Engineer: How does a nanobody grip a site where proline-rich loops and a tryptophan lie among glutamates and exposed backbone? The target is a bacterial ATPase.

Target: MTDTPPIGQRQRRDRLIREHEHDPYKVRSKLPEPSVCPQCGVAYQDGRWQWPGQPPENPHEELCPACRRTNDHYPAGIVRLEGGFLRAHEKEILSLARHEEGLENGEHPLHRIMAVEHEDGALVIKTTDIHLPRRIGEAVDRAYNGTLDFHYEEETYLLRVAWSREA

Starting nanobody: QVQLQESGGGLVQPGGSLRLSCAASGGTISNDAMSWVRQAPGEGREWVSSIGYNGIAIFYADSVKGRFTIARDNVKNTLYLLMDSLKSDDTAVYYCAKGFSFNRVERFDHWGQGTQVTVSS

Predicted complex (target, then binder):
């Protein structure tokens, strides 16, 4: 008889521990400071990406991880929203997701919606990080009470969020 | 491929105001920083202002600070420049460009056609 814990418990603990180790877009070494993303304007300074308060003097140019994911069409988060209530209230729900992006992005400039698509009657919101998709799912469920589930795919560093409500 | 088209230029007296627009078509600019650059007759191109993709990072050249306001509307896929307290030194062709390159205007690779602003007394 094996002493290994249930697969679900082990995966959750492994996901938390390995989350940062599996991000293929994580910068592994210190970038020159200041660096500015020529695509979106975020700056790397004080060891982190941040919105600059002043124009950096003679910055290095370096695409930020969020722009790299966007250009590669390689999301870290996928929020799938479906059901009759979604179809009736799609505009309101998308507006809420954009609002949550705005709140998140000020302090976490790499957390962004990178695409909004429709698939088989579902609304699919893709993000450049694993935190914003959780925030979106929780905000939608808090506002509209549906069924909310999360699934982290460790191998691809991807959080899937599913929300549904029929009526 | 994104196409950029500026409008709103014209002739105005010193102290006057203009609002420039830059409409994007053939693609979205909602994931990109955007910039305004100007070129006076016989001069090189001068960076004017830049705005980050979501409107949080906003910067102005010292020559226009306090007089110009950059804005964007990602739903309308449009960039704006509100110019107040115009001076004769502001006379130039104004271009919008994709990207965020400050004084390195040669680094921009997507430009609009430009719109003429003339400030004369």
């Amino acid at each position: 008889m094996t002493d290994t814990p249930p697969i679900g418990q082990r995966q959750r603990r492994d996901r938390l521990i390995r989350e940062h180790e599996h991000d293929p877009y994580k910068v592994r070494s210190k970038l020159p400071e200041p660096s500015v993303c020529p695509q979106c304007g975020v700056a790397y300074q004080d060891g982190r990406w941040q919105w600059p308060g002043q124009p950096p003097e003679n910055p290095h140019e370096e695409l930020c991880p969020a722009c790299r994911r966007t250009n590669d069409h390689y999301p870290a988060g996928i929020v799938r929203l479906e059901g009759g209530f979604l179809r009736a209230h799609e505009k309101e729900i998308l507006s809420l997701a954009r609002h949550e992006e705005g709140l998140e992005n000020g302090e976490h400039p790499l957390h962004r919606i990178m695409a909004v698509e429709h698939e088989d009657g579902a609304l699919v919101i893709k993000t450049t990080d694993i935190h914003l998709p959780r925030r979106i799912g929780e905000a939608v469920d808090r506002a509209y009470n549906g069924t909310l589930d999360f699934h982290y795919e460790e191998e691809t560093y991807l959080l899937r969020v599913a929300w549904s409500r029929e009526a | 491929q994104v196409q950029l088209q500026e409008s709103g230029g014209g002739l105005v007296q010193p102290g006057g105001s203009l609002r420039l627009s830059c409409a994007a078509s053939g693609g979205t600019i909602s994931n990109d920083a955007m910039s305004w650059v100007r070129q006076a007759p016989g001069e090189g191109r001068e960076w004017v202002s830049s705005i980050g993709y979501n409107g949080i990072a906003i910067f102005y050249a010292d020559s226009v600070k306090g007089r110009f306001t950059i804005a964007r509307d990602n739903v309308k896929n449009t960039l704006y420049l509100l110019m107040d307290s115009l001076k004769s030194d502001d006379t130039a062709v104004y271009y919008c460009a994709k990207g965020f390159s400050f004084n390195r205007v040669e680094r921009f690779d997507h430009w609009g056609q430009g719109t003429q602003v003339t400030v004369s007394s």

Analyst: It has to combine nonpolar packing with well-placed polar groups. Every structure here is predicted, and every verdict on binding is computed from those models, not measured. Numbering runs sequentially along each chain, without an antibody scheme, and mutations are always in the binder.

Engineer: What does D32Y do in CDR1?

Analyst: Predicted affinity is lower than for the start, our working design. D32 only grazes target Q39, while tyrosine rests against it, so the added packing doesn't explain the loss.

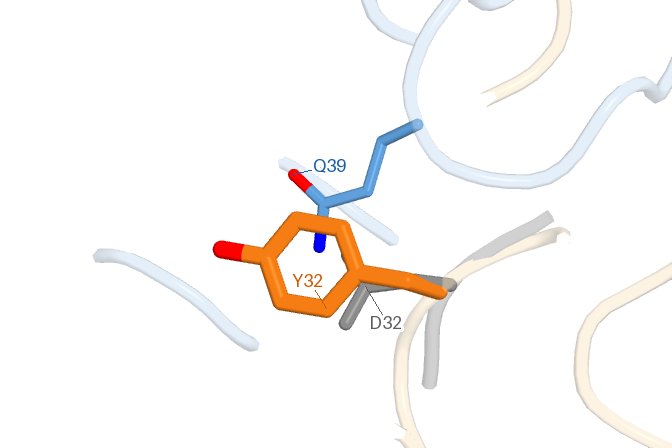
D32Y beside target Q39, with the old side chain gray, the new one orange and target residues blue. These views use one predicted model apiece and draw its polar contacts as dashes; the description keeps to bonds found in a majority of the models.

Engineer: And reversing the charge with D32K?

Analyst: That scores below the working design. Lysine also lies against target Q39, again without benefit.

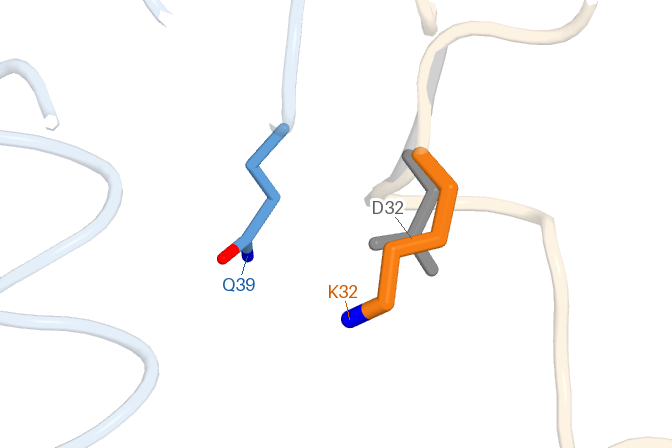
D32K beside target Q39.

Engineer: What about D32I+F59N?

Analyst: The modelled interface deteriorates sharply. F59, in CDR2, originally covers target P52, Q54 and P55; with both mutations, the binder cannot be placed reliably. Losing the ring may matter, but this design doesn't separate the two changes.

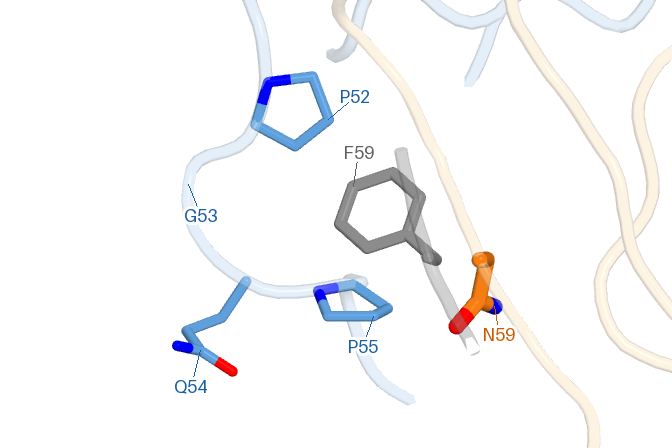
F59N with target P52, G53, Q54 and P55.

Engineer: How does F59P+S101K fare?

Analyst: The pair is predicted to weaken binding. In CDR3, K101 turns a marginal contact with target E61 into a salt bridge, and F102 reaches target V36. P59 keeps target Q54 and P55 but loses P52. That loss, or proline's backbone constraint, may outweigh the gains.

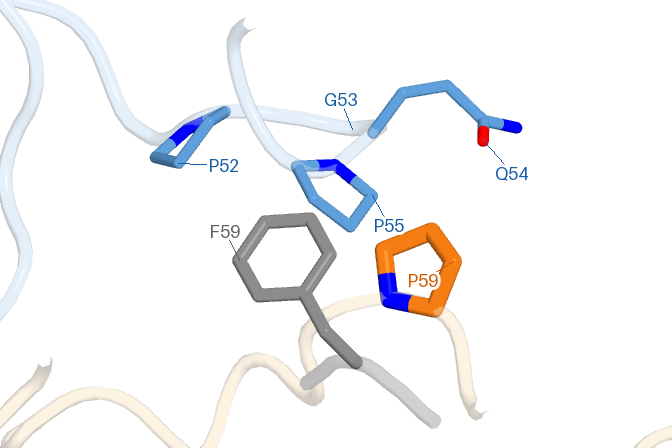
F59P with target P52, G53, Q54 and P55.

Engineer: Suppose a CDR3 ring grows, with F102W?

Analyst: Predicted affinity is about the same. Tryptophan retains the packing against target P55, P56 and P59 and adds V36, apparently to little effect. F102 stays.

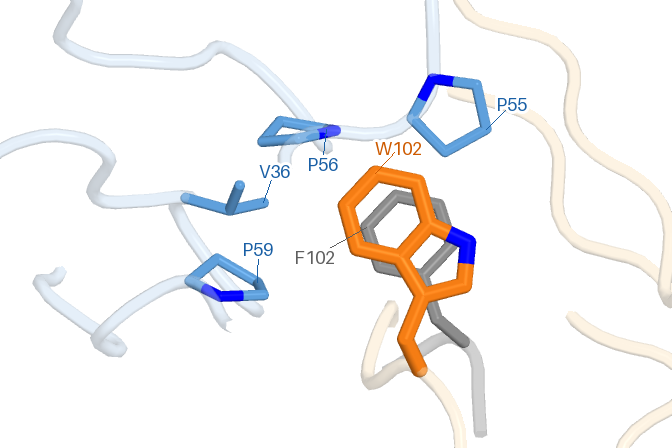
F102W with target V36, P55, P56 and P59.

Engineer: What happens with F59H alone?

Analyst: It scores far below the working design. Phenylalanine's contacts with target P52, Q54 and P55 give way to an uncertain binding pose. Histidine is smaller and more polar, which suggests that these prolines favor a broad hydrophobic face.

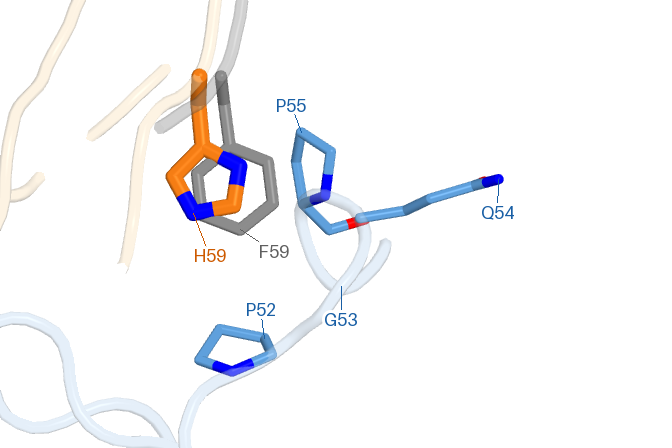
F59H with target P52, G53, Q54 and P55.

Engineer: And a small polar residue, D32S?

Analyst: It is predicted to be harmful. Serine, like aspartate, only brushes target Q39. Since tyrosine and lysine also lose, aspartate may support the loop's shape, though the contacts don't show why.

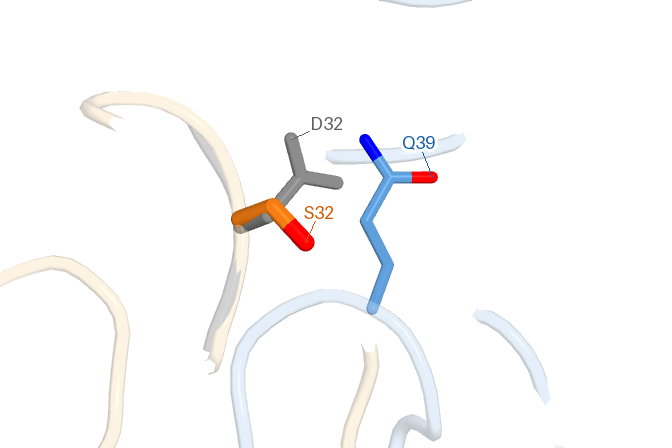
D32S beside target Q39.

Engineer: What comes of I56R+F100V, across CDR2 and CDR3?

Analyst: The modelled interface improves, and this becomes the working design. R56 keeps isoleucine's contact with target W51, adds G106, and hydrogen-bonds to the backbone of target G102. Arginine's long stem and polar tip plausibly suit that mixed surface. V100 gives up the ring's packing on target V36, P38 and G41 but retains the backbone hydrogen bond to P38, while binder F102 picks up V36. Neither mutation can be credited alone.

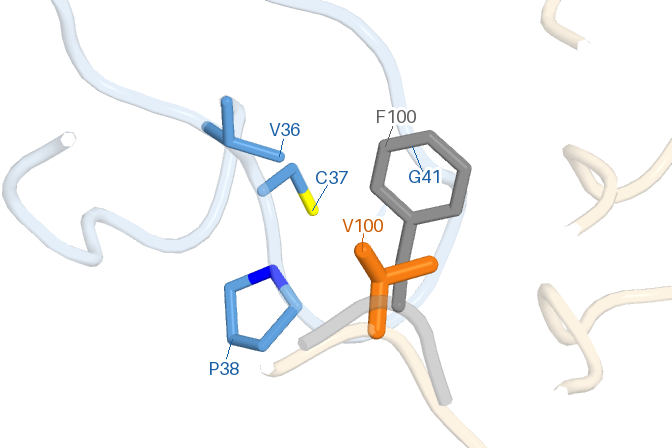
F100V with target V36, C37, P38 and G41.

Engineer: How about R107M in CDR3?

Analyst: Predicted affinity is lower. Arginine forms a salt bridge with target E61, whereas neutral methionine finds no lasting partner, so the charge probably matters.

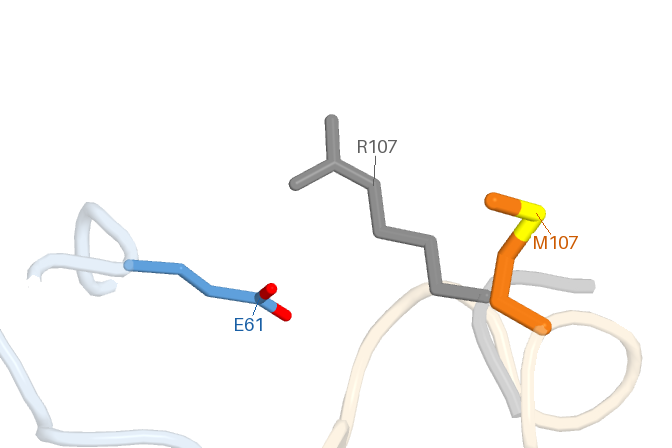
R107M beside target E61.

Engineer: Does A57V change anything in CDR2?

Analyst: It is predicted to be harmless, with no real gain. Alanine touches target P52 and valine touches W51 instead, seemingly an even trade. The working design keeps A57.

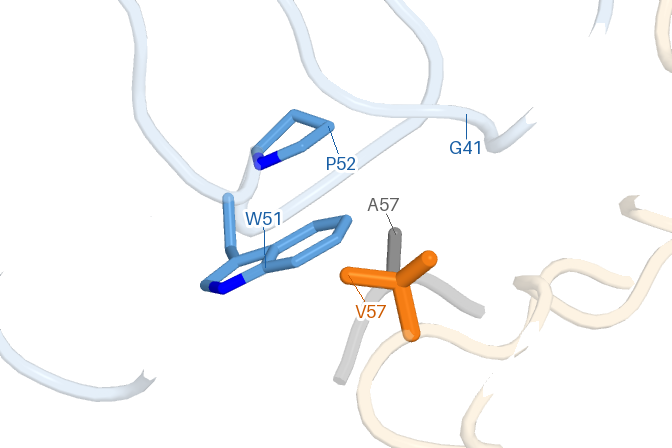
A57V with target G41, W51 and P52.

Engineer: What does S101W do?

Analyst: It is predicted to strengthen binding and is carried forward. In the working design, serine hydrogen-bonds to target E61. Tryptophan instead lies against both E61 and target P38, and its broad ring likely buries enough surface to repay the lost bond.

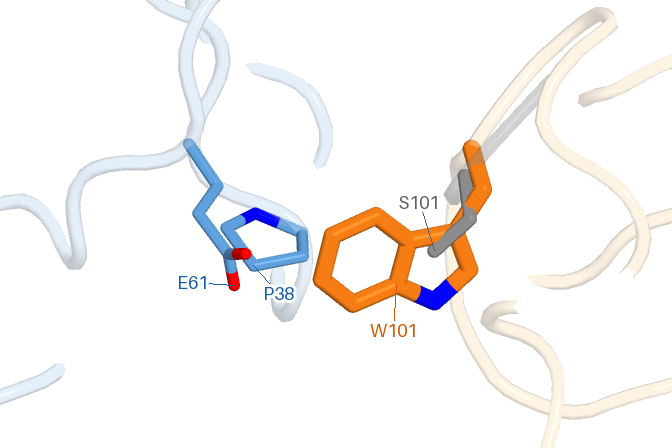
S101W with target P38 and E61.

Engineer: And N31I, back in CDR1?

Analyst: That scores above the working design and replaces it. Either residue only skims target Q39 and T70, and the contact changes lie elsewhere. Binder Y53 gains a hydrogen bond to target E101 and packing against N105. Binder N54 loses its packing on target W51 and its bond to N105, and F102 leaves target V36. The benefit may come indirectly, from a shift in how CDR2 sits.

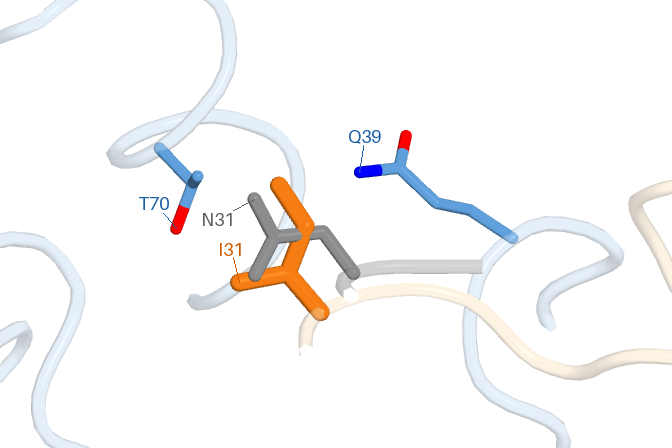
N31I with target Q39 and T70.

Engineer: What follows from N54P in CDR2?

Analyst: Predicted affinity is much lower. Asparagine has only glancing contact with target G102 and N105. Proline settles against N105, and binder R56, A57 and F102 gain contacts, but neighboring Y53 loses its packing on target C40, W51 and N105. Proline's constrained backbone probably pulls that tyrosine out of place.

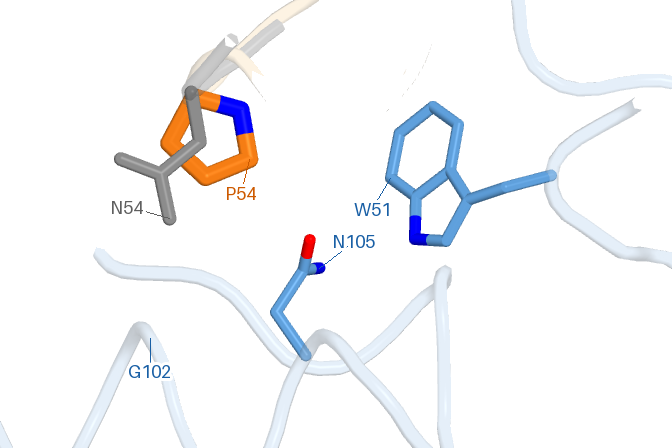
N54P with target W51, G102 and N105.

Engineer: Where does V100Q land?

Analyst: Far below the working design in score. The backbone hydrogen bond to target P38 persists, so the contacts leave this unexplained. Perhaps a polar amide is costly where nonpolar phenylalanine and valine both fit.

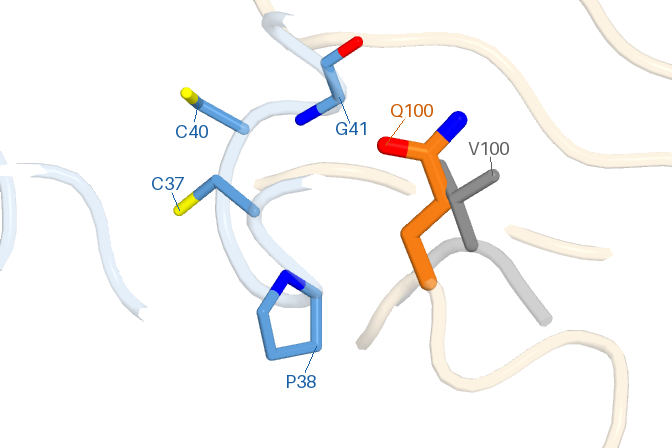
V100Q with target C37, P38, C40 and G41.

Engineer: What about N103D in CDR3?

Analyst: It scores about level with the working design and isn't kept. Neither residue engages the target consistently, which may explain the tolerance, although binder V100 gains packing on target P38.

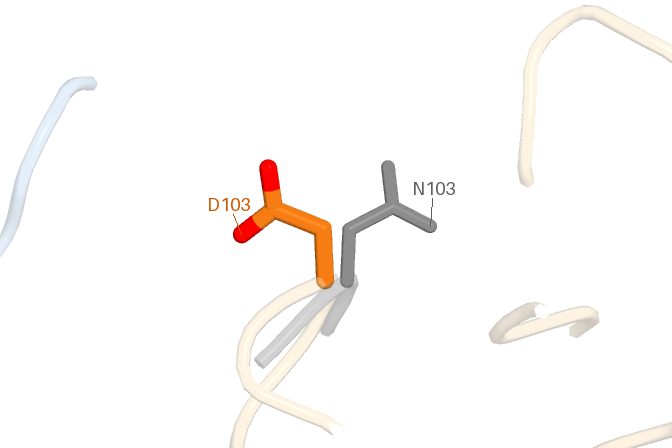
N103D, with no target residue near enough to draw.

Engineer: And R56K+R107S?

Analyst: The modelled interface deteriorates. K56 still meets target W51 but lacks the bond to the G102 backbone, and S107 loses the salt bridge to target E61. Binder V100 swaps its backbone bond to target P38 for packing, W101 moves from target P38 and E61 to P55, and F59 adds target G53. The lost salt bridge likely contributes, given R107M, but lysine's share is unknown.

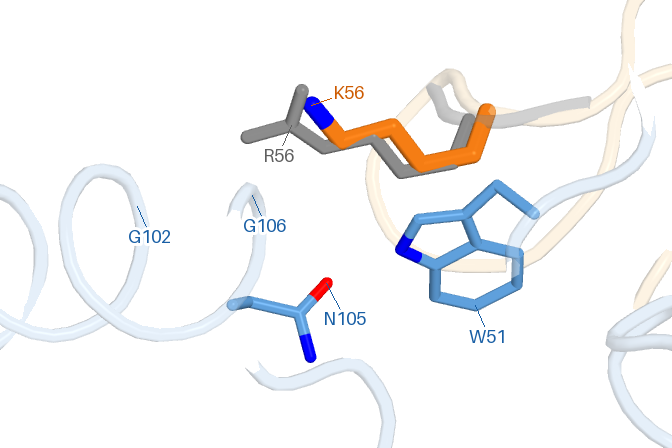
R56K with target W51, G102, N105 and G106.

Engineer: Which design is best overall?

Analyst: The one carrying N31I+I56R+F100V+S101W. It scores far above the start, and its interface is predicted with confidence.

Final sequence: QVQLQESGGGLVQPGGSLRLSCAASGGTISIDAMSWVRQAPGEGREWVSSIGYNGRAIFYADSVKGRFTIARDNVKNTLYLLMDSLKSDDTAVYYCAKGVWFNRVERFDHWGQGTQVTVSS

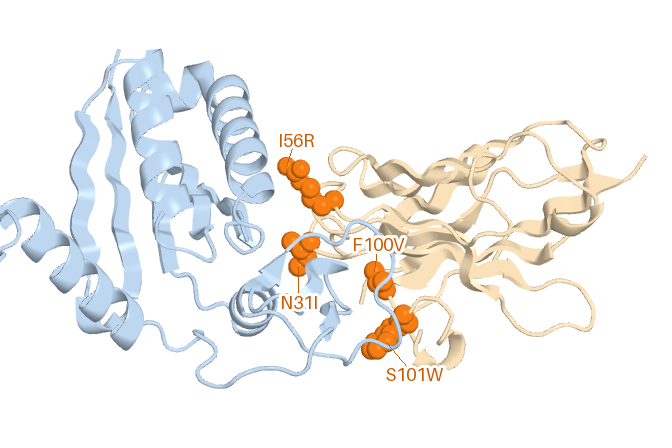
The final complex, with the target pale blue, the binder pale orange and side chains that differ from the start as orange spheres.

Engineer: So what does this target want from a binder?

Analyst: The predictions favor backbone pairing with the target's P38, Q39 and C40, supplied by binder V100, A33 and Y53 respectively. Around that, they favor aromatic faces: Y53 against target C40, W51, N105 and R112, F59 over target P52, Q54 and P55, and W101 against target P38 and E61. Arginines supply polar anchors, with R56 reaching the backbone of target G102, and R104 and R107 pairing with target E61.

In the binder, the models also prefer isoleucine at 31, aspartate at 32 and a nonpolar residue at 100, although direct contacts don't account for those preferences. They argue against a polar replacement for F59, proline at 54, glutamine at 100 and removing the charge at 107.